Shaping a minibinder against a DUF3426 domain

The target is a DUF3426 domain-containing protein from unclassified Candidatus Omnitrophota, and the sequence used may be just one domain of it. The site is a stretch of beta strands and neighboring loops, rich in aromatic and other nonpolar side chains.

Target sequence: MDFESFPDIENFQKLPHQVLIKGGVPSYESGKGAELRGIVINNIGNQIGQLRVHLVLFDENRIPVFSTSAVPEPSVLPQGGIGAFMFELKDYPKAIEDHYLYTSWRFQDE

Starting binder, 63 residues: SEEELRERILELMAELEAVADDPELFEEKLEELIAALAASRLRPEFVSIPGPDGYYYNFPFYQ

Every structure and outcome here is a computed prediction, with no measured affinity behind it.

At the start, the binder's second helix rests on target Val56, Phe58, Tyr100 and Tyr102, while its second strand pairs with target Thr103 and Trp105. Each variant changes the binder and is compared with the best design so far, which is replaced only when a variant scores above it.

Variant 1. Problem: What does Ala35Arg do in the second helix? Solution: It scores level with the starting design. The alanine only grazes target Pro64 and the arginine finds no lasting partner, so little seems to be lost or gained.

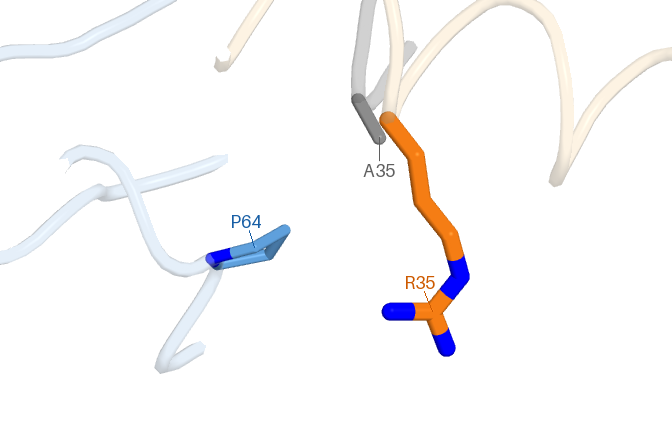
Ala35Arg near target Pro64, with the old side chain gray, the new one orange and target residues blue. Each close-up shows one of several predicted models, with close polar atoms joined by dashes; the description keeps to bonds found in a majority of the models.

Variant 2. Problem: How do Tyr57Glu, in the second strand, and Phe59Trp, in the following loop, fare together? Solution: The pair scores below the start. Binder Tyr57 originally lies against target Tyr102 and Ser104, and binder Phe59 against target Tyr100 and Tyr102. The variant cannot be placed reliably. A charge or a larger ring could disturb this aromatic cluster, but the two effects cannot be separated.

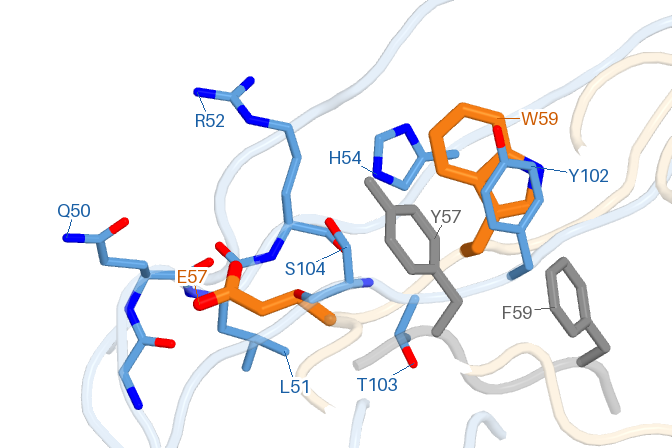
Tyr57Glu and Phe59Trp with target Tyr102, Thr103 and Ser104.

Variant 3. Problem: What follows from Ala38Trp in the second helix? Solution: The design scores below the start. The alanine's methyl group sits against target Phe58, and with tryptophan the binding mode becomes uncertain. The likely reason is that an indole ring needs more room than this close fit allows.

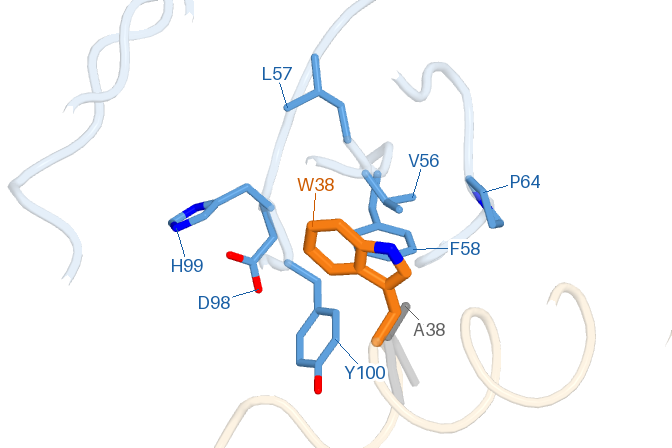
Ala38Trp with target Val56, Phe58 and Tyr100.

Variant 4. Problem: What about two loop changes, Arg41Phe and Phe59Glu? Solution: Together they score below the start, with no dependable arrangement of the chains. Binder Arg41 originally touches target Arg62, so removing it ends a meeting of like charges. Glutamate, however, replaces the ring that contacts target Tyr100 and Tyr102. That loss may dominate, though neither change is tested alone.

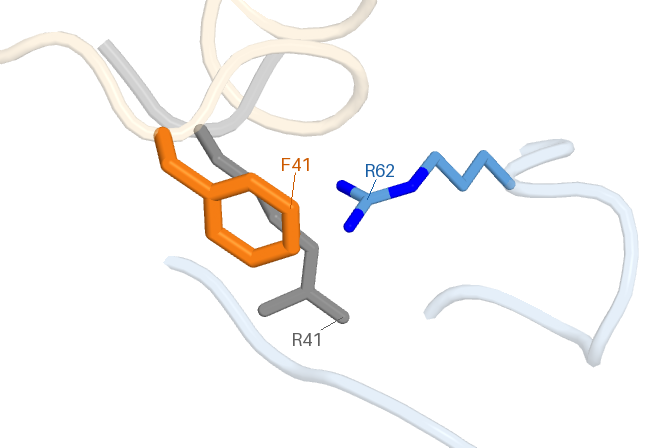
Arg41Phe beside target Arg62.

Variant 5. Problem: Does Leu30Ile, in the second helix, make a difference? Solution: The score is about the same. Both of these nonpolar isomers just brush target Tyr102. Elsewhere, binder Phe59 loses contact with target Tyr100, and binder Pro60 with target Ile21, at no evident cost.

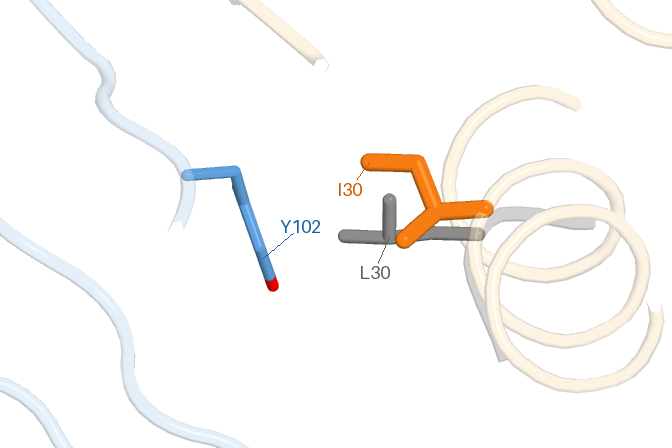
Leu30Ile beside target Tyr102.

Variant 6. Problem: How does Phe46Lys, in a loop, combine with Tyr57Asp? Solution: This variant scores below the start, and its position on the target is unresolved. Charged groups replace two rings, one resting on target Pro16, Gln18 and Leu20, the other on target Tyr102 and Ser104. Charges are costly to shield from water, so either change could be responsible.

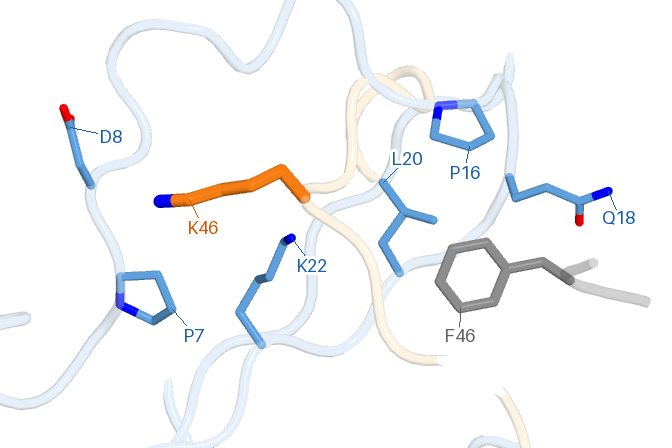
Phe46Lys with target Pro16, Gln18 and Leu20.

Variant 7. Problem: What happens with Gln63Glu at the binder's C-terminus? Solution: It scores on a par with the start. The glutamine leans on target Tyr100, whereas the glutamate holds no stable contact, and binder Phe46 also slips off target Pro16. Neither contact appears essential.

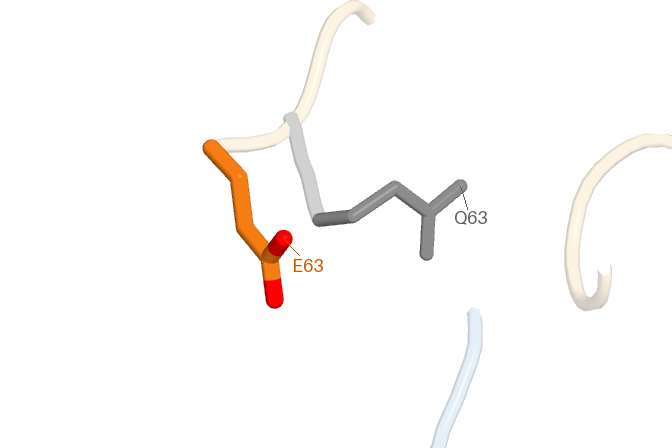
Gln63Glu, with no target residue close enough to draw.

Variant 8. Problem: And Gln63His at the same position? Solution: Again the score hardly moves. Histidine also gives up target Tyr100. The backbone hydrogen bond from binder Asp53 to target Arg106 disappears, as does the contact of binder Pro60 with target Ile21. The chain end seems tolerant of different chemistry.

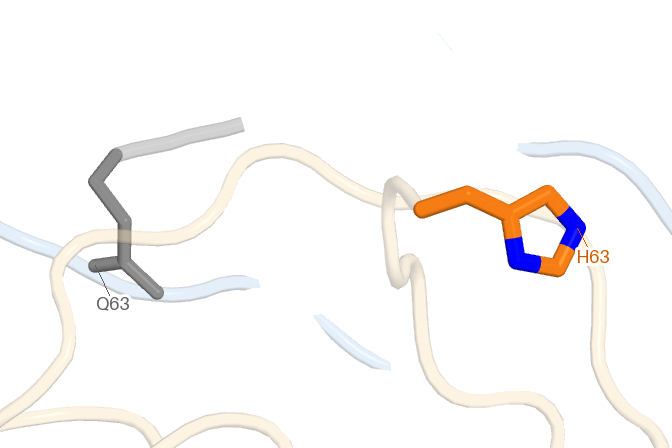
Gln63His, with no target residue close enough to draw.

Variant 9. Problem: What does Ser48Asp do in the first strand? Solution: It scores about even with the start. The serine lightly touches target Gln18 and Trp105. The aspartate variant has no trustworthy placement, so contacts cannot explain the tie.

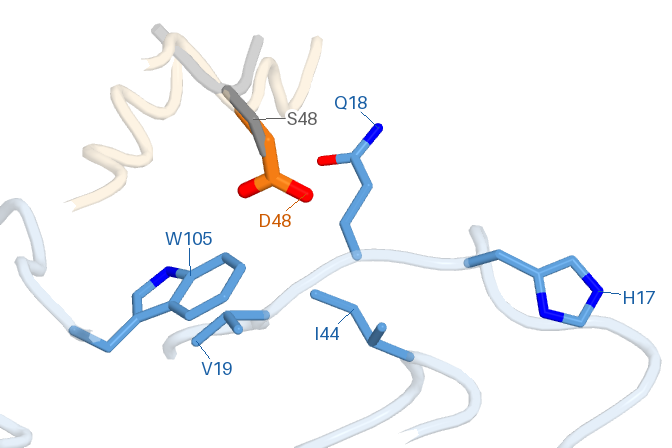
Ser48Asp with target Gln18, Val19 and Trp105.

Variant 10. Problem: How does Tyr55Glu fare in the second strand? Solution: Its score falls below that of the start. The tyrosine hydrogen-bonds to target Gln50 and lies against Gln50, Trp105 and Arg106. With glutamate, the complex is no longer modelled with confidence. A possible attraction to target Arg106 apparently cannot replace the ring's broad surface.

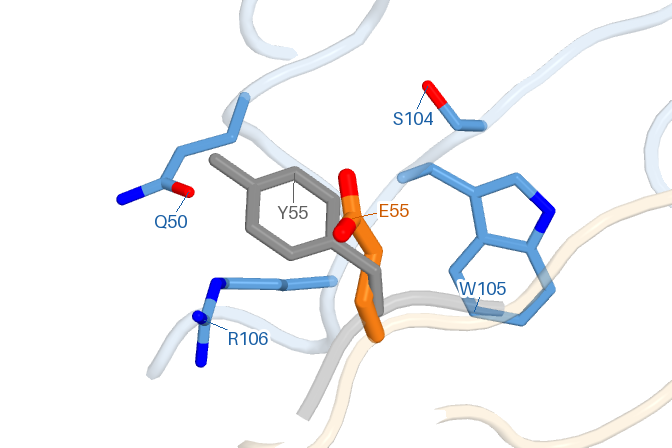
Tyr55Glu with target Gln50, Trp105 and Arg106.

Variant 11. Problem: What comes of Asn58Ser in the second strand? Solution: It scores above the start and becomes the best design so far. The asparagine hydrogen-bonds to target Gln18, Trp105 and the Val19 backbone. Serine keeps the bond to Trp105 and the backbone pairing with target Thr103, but drops the others. Binder Phe46 also leaves target Pro16, and binder Asp53 loses its bond to target Arg106. These losses do not explain the gain, though a smaller side chain may let the strands settle together more easily.

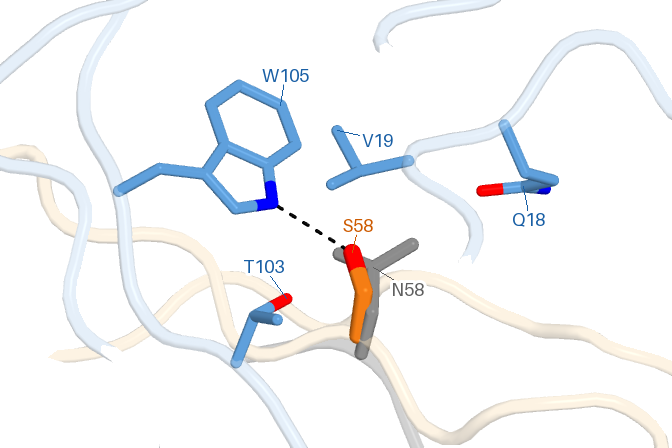
Asn58Ser with target Gln18, Val19, Thr103 and Trp105.

Variant 12. Problem: With Ser58 in place, what does the loop change Phe46Pro do? Solution: The variant scores above the best design so far and is carried forward. Phenylalanine touches target Gln18 and Leu20, while proline keeps both and regains Pro16. Its compact nonpolar ring plausibly suits this patch and may also steady the loop.

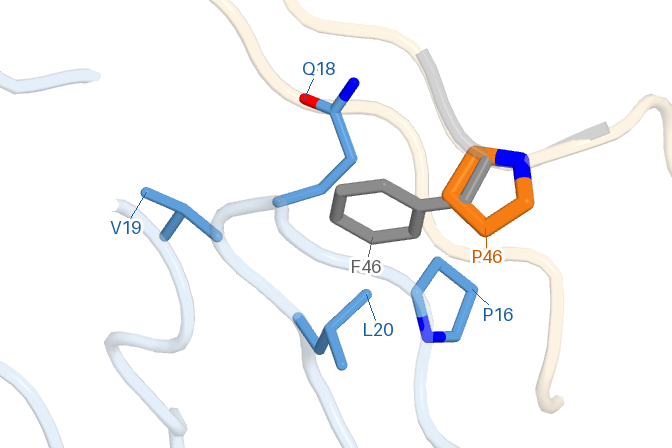
Phe46Pro with target Pro16, Gln18 and Leu20.

Variant 13. Problem: How does Gln63Ile fare at the C-terminus? Solution: It ties with the best design so far. The glutamine now only skims target His99, Tyr100 and Leu101. Isoleucine instead nestles against target Ile9, Leu15 and Lys22 and pairs its backbone with target Ile21, while binder Ser58 loses contact with target Val19. Added contacts need not mean a better design.

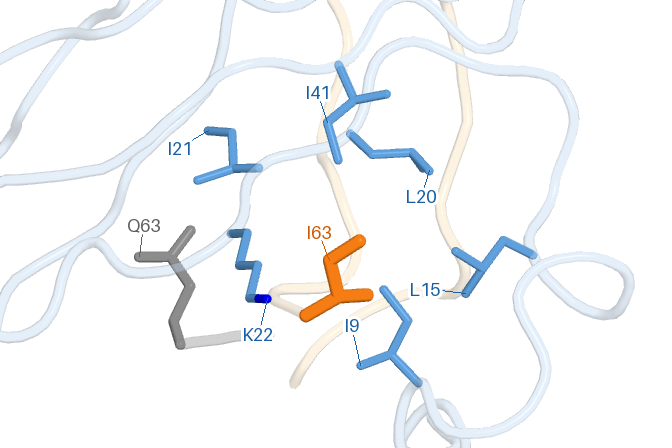
Gln63Ile with target Ile9, Leu15, Ile21 and Lys22.

Variant 14. Problem: What is the effect of Tyr57Phe in the second strand? Solution: The score is essentially unchanged. Either ring lies against target Tyr102 and Ser104, so the hydroxyl looks dispensable. This fits the idea that the ring matters, although the acidic replacements in variants 2 and 6 each come with a second change.

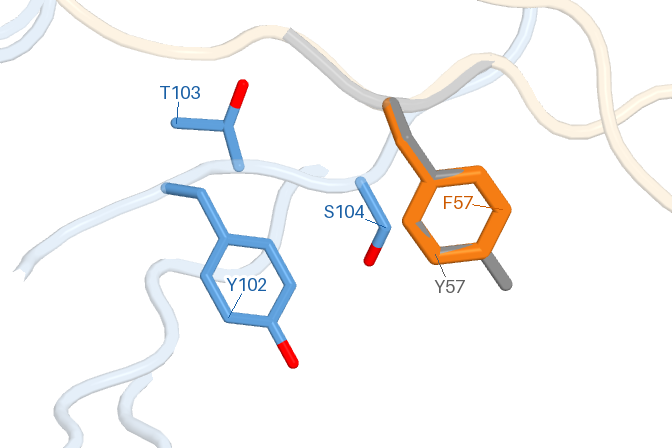
Tyr57Phe with target Tyr102, Thr103 and Ser104.

Variant 15. Problem: What does Gly54Glu do in the loop before the second strand? Solution: It scores far below the best design so far. The glycine barely reaches target Trp105 and Arg106, yet the variant has no reliable binding mode. Lost contacts hardly account for this. Glycine can adopt backbone angles unfavorable to other residues, and the turn may depend on them.

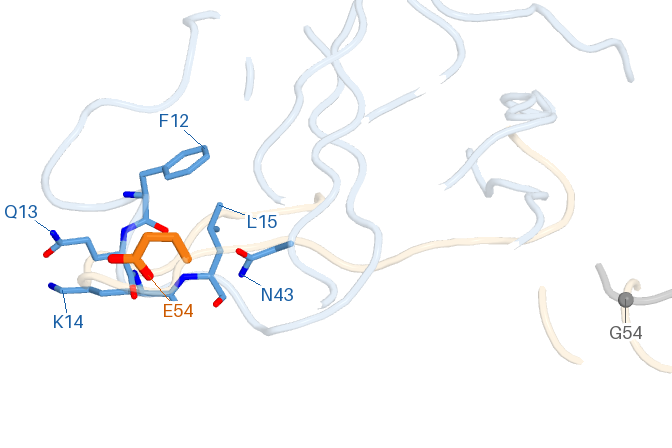
Gly54Glu with target Phe12, Gln13, Lys14 and Leu15.

Variant 16. Problem: How does the loop change Arg43Asp fare? Solution: It scores level with the best design so far. Neither residue holds on to the target here, which may be why reversing the charge matters little. A backbone hydrogen bond from binder Ala38 to target Arg62 is lost without clear penalty.

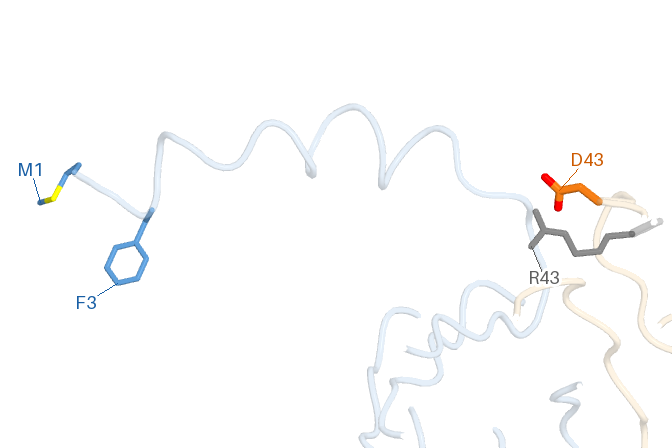
Arg43Asp with target Met1 and Phe3.

Variant 17. Problem: What do Ala39Leu, in the second helix, and Phe61Tyr, in the tail, do together? Solution: The score stays about where it is. Leucine turns a glancing touch on target Arg62 into fuller packing, with no evident benefit. Neither ring at binder position 61 engages the target consistently.

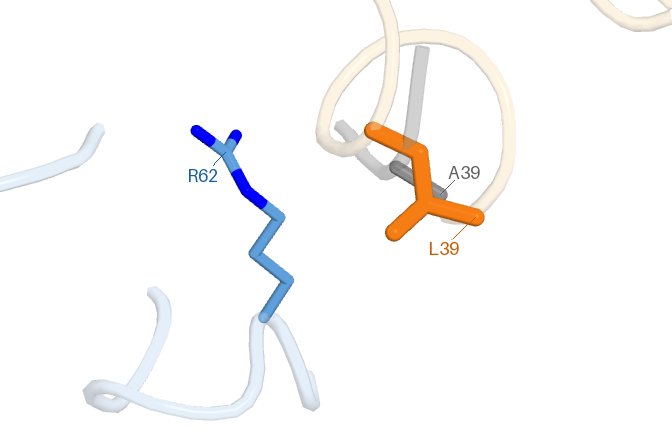
Ala39Leu beside target Arg62.

Variant 18. Problem: What follows from Pro60Ala and Phe61Gln in the tail? Solution: The pair scores above the best design so far, and both changes are kept. The proline rests on target Ile21, Leu101 and Tyr102, whereas alanine touches target Leu20 and pairs its backbone with Ile21. Glutamine, replacing an unengaged ring, contacts target Leu101 and hydrogen-bonds to its backbone. Binder Tyr62 also gains a backbone bond with target Ile21. Removing proline frees a backbone NH and may help the tail align with the target strand, but neither change can be credited alone.

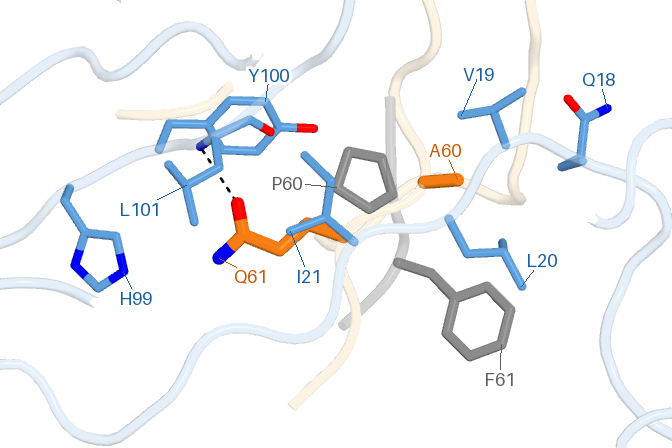
Pro60Ala and Phe61Gln with target Leu20, Ile21 and Leu101.

Variant 19. Problem: What does Pro44Asn do in the loop after the second helix? Solution: This variant scores far above the best design so far and replaces it. Proline and asparagine both merely graze target Tyr100. The new contacts arise nearby: binder Ala38 now presses on that tyrosine, and the backbone of binder Arg43 hydrogen-bonds to it. Releasing the proline's constraint probably lets the loop close around Tyr100.

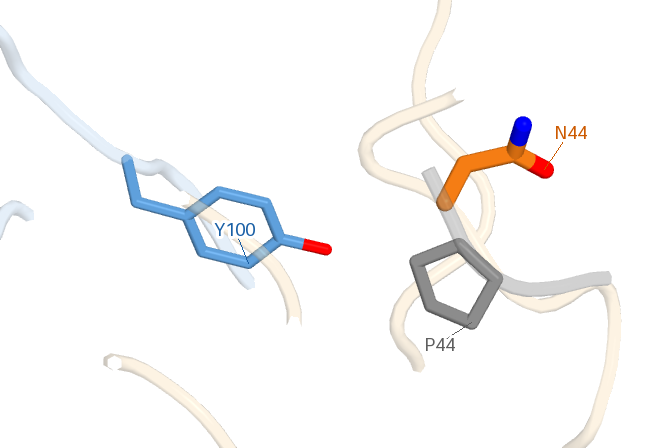
Pro44Asn beside target Tyr100.

The best design overall carries Pro44Asn, Phe46Pro, Asn58Ser, Pro60Ala and Phe61Gln. It scores far above the start, and its interface is predicted with confidence.

Final sequence: SEEELRERILELMAELEAVADDPELFEEKLEELIAALAASRLRNEPVSIPGPDGYYYSFAQYQ

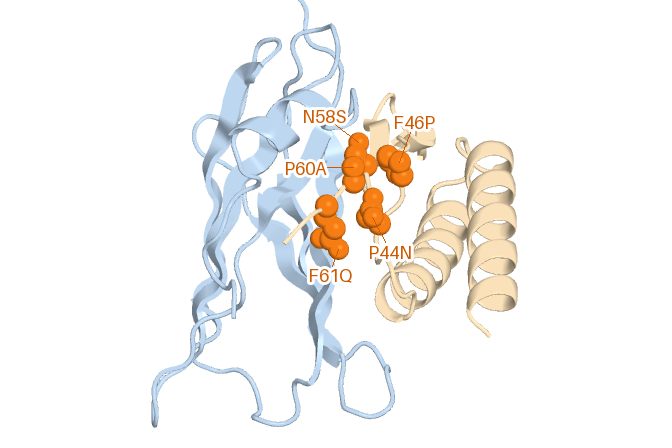
The whole final complex, with the target pale blue, the binder pale orange and the changed side chains as orange spheres.

For this target, the predictions favor nonpolar cover over its Val56, Phe58, Tyr100 and Tyr102, supplied by binder Leu30, Ile34, Leu37, a small Ala38 and the Phe59 ring. They also favor backbone pairing, of binder Tyr56 and Ser58 with target Trp105 and Thr103, and of binder Ala60 and Tyr62 with target Ile21. Along the binder's second strand, they support tyrosine at 55, either tyrosine or phenylalanine at 57, and a small polar serine at 58.

In the binder's loops, the models prefer glycine at 54 and proline at 46, but asparagine over proline at 44 and the Ala60 and Gln61 pair in the tail. Binder Arg43, unengaged earlier, forms a salt bridge with target Asp98 in the final model, so its earlier tolerance may no longer hold. The predictions argue against bulk at binder position 38 and glutamate at 54 or 55 and, less certainly because those changes come in pairs, against charges at 46, 57 and 59.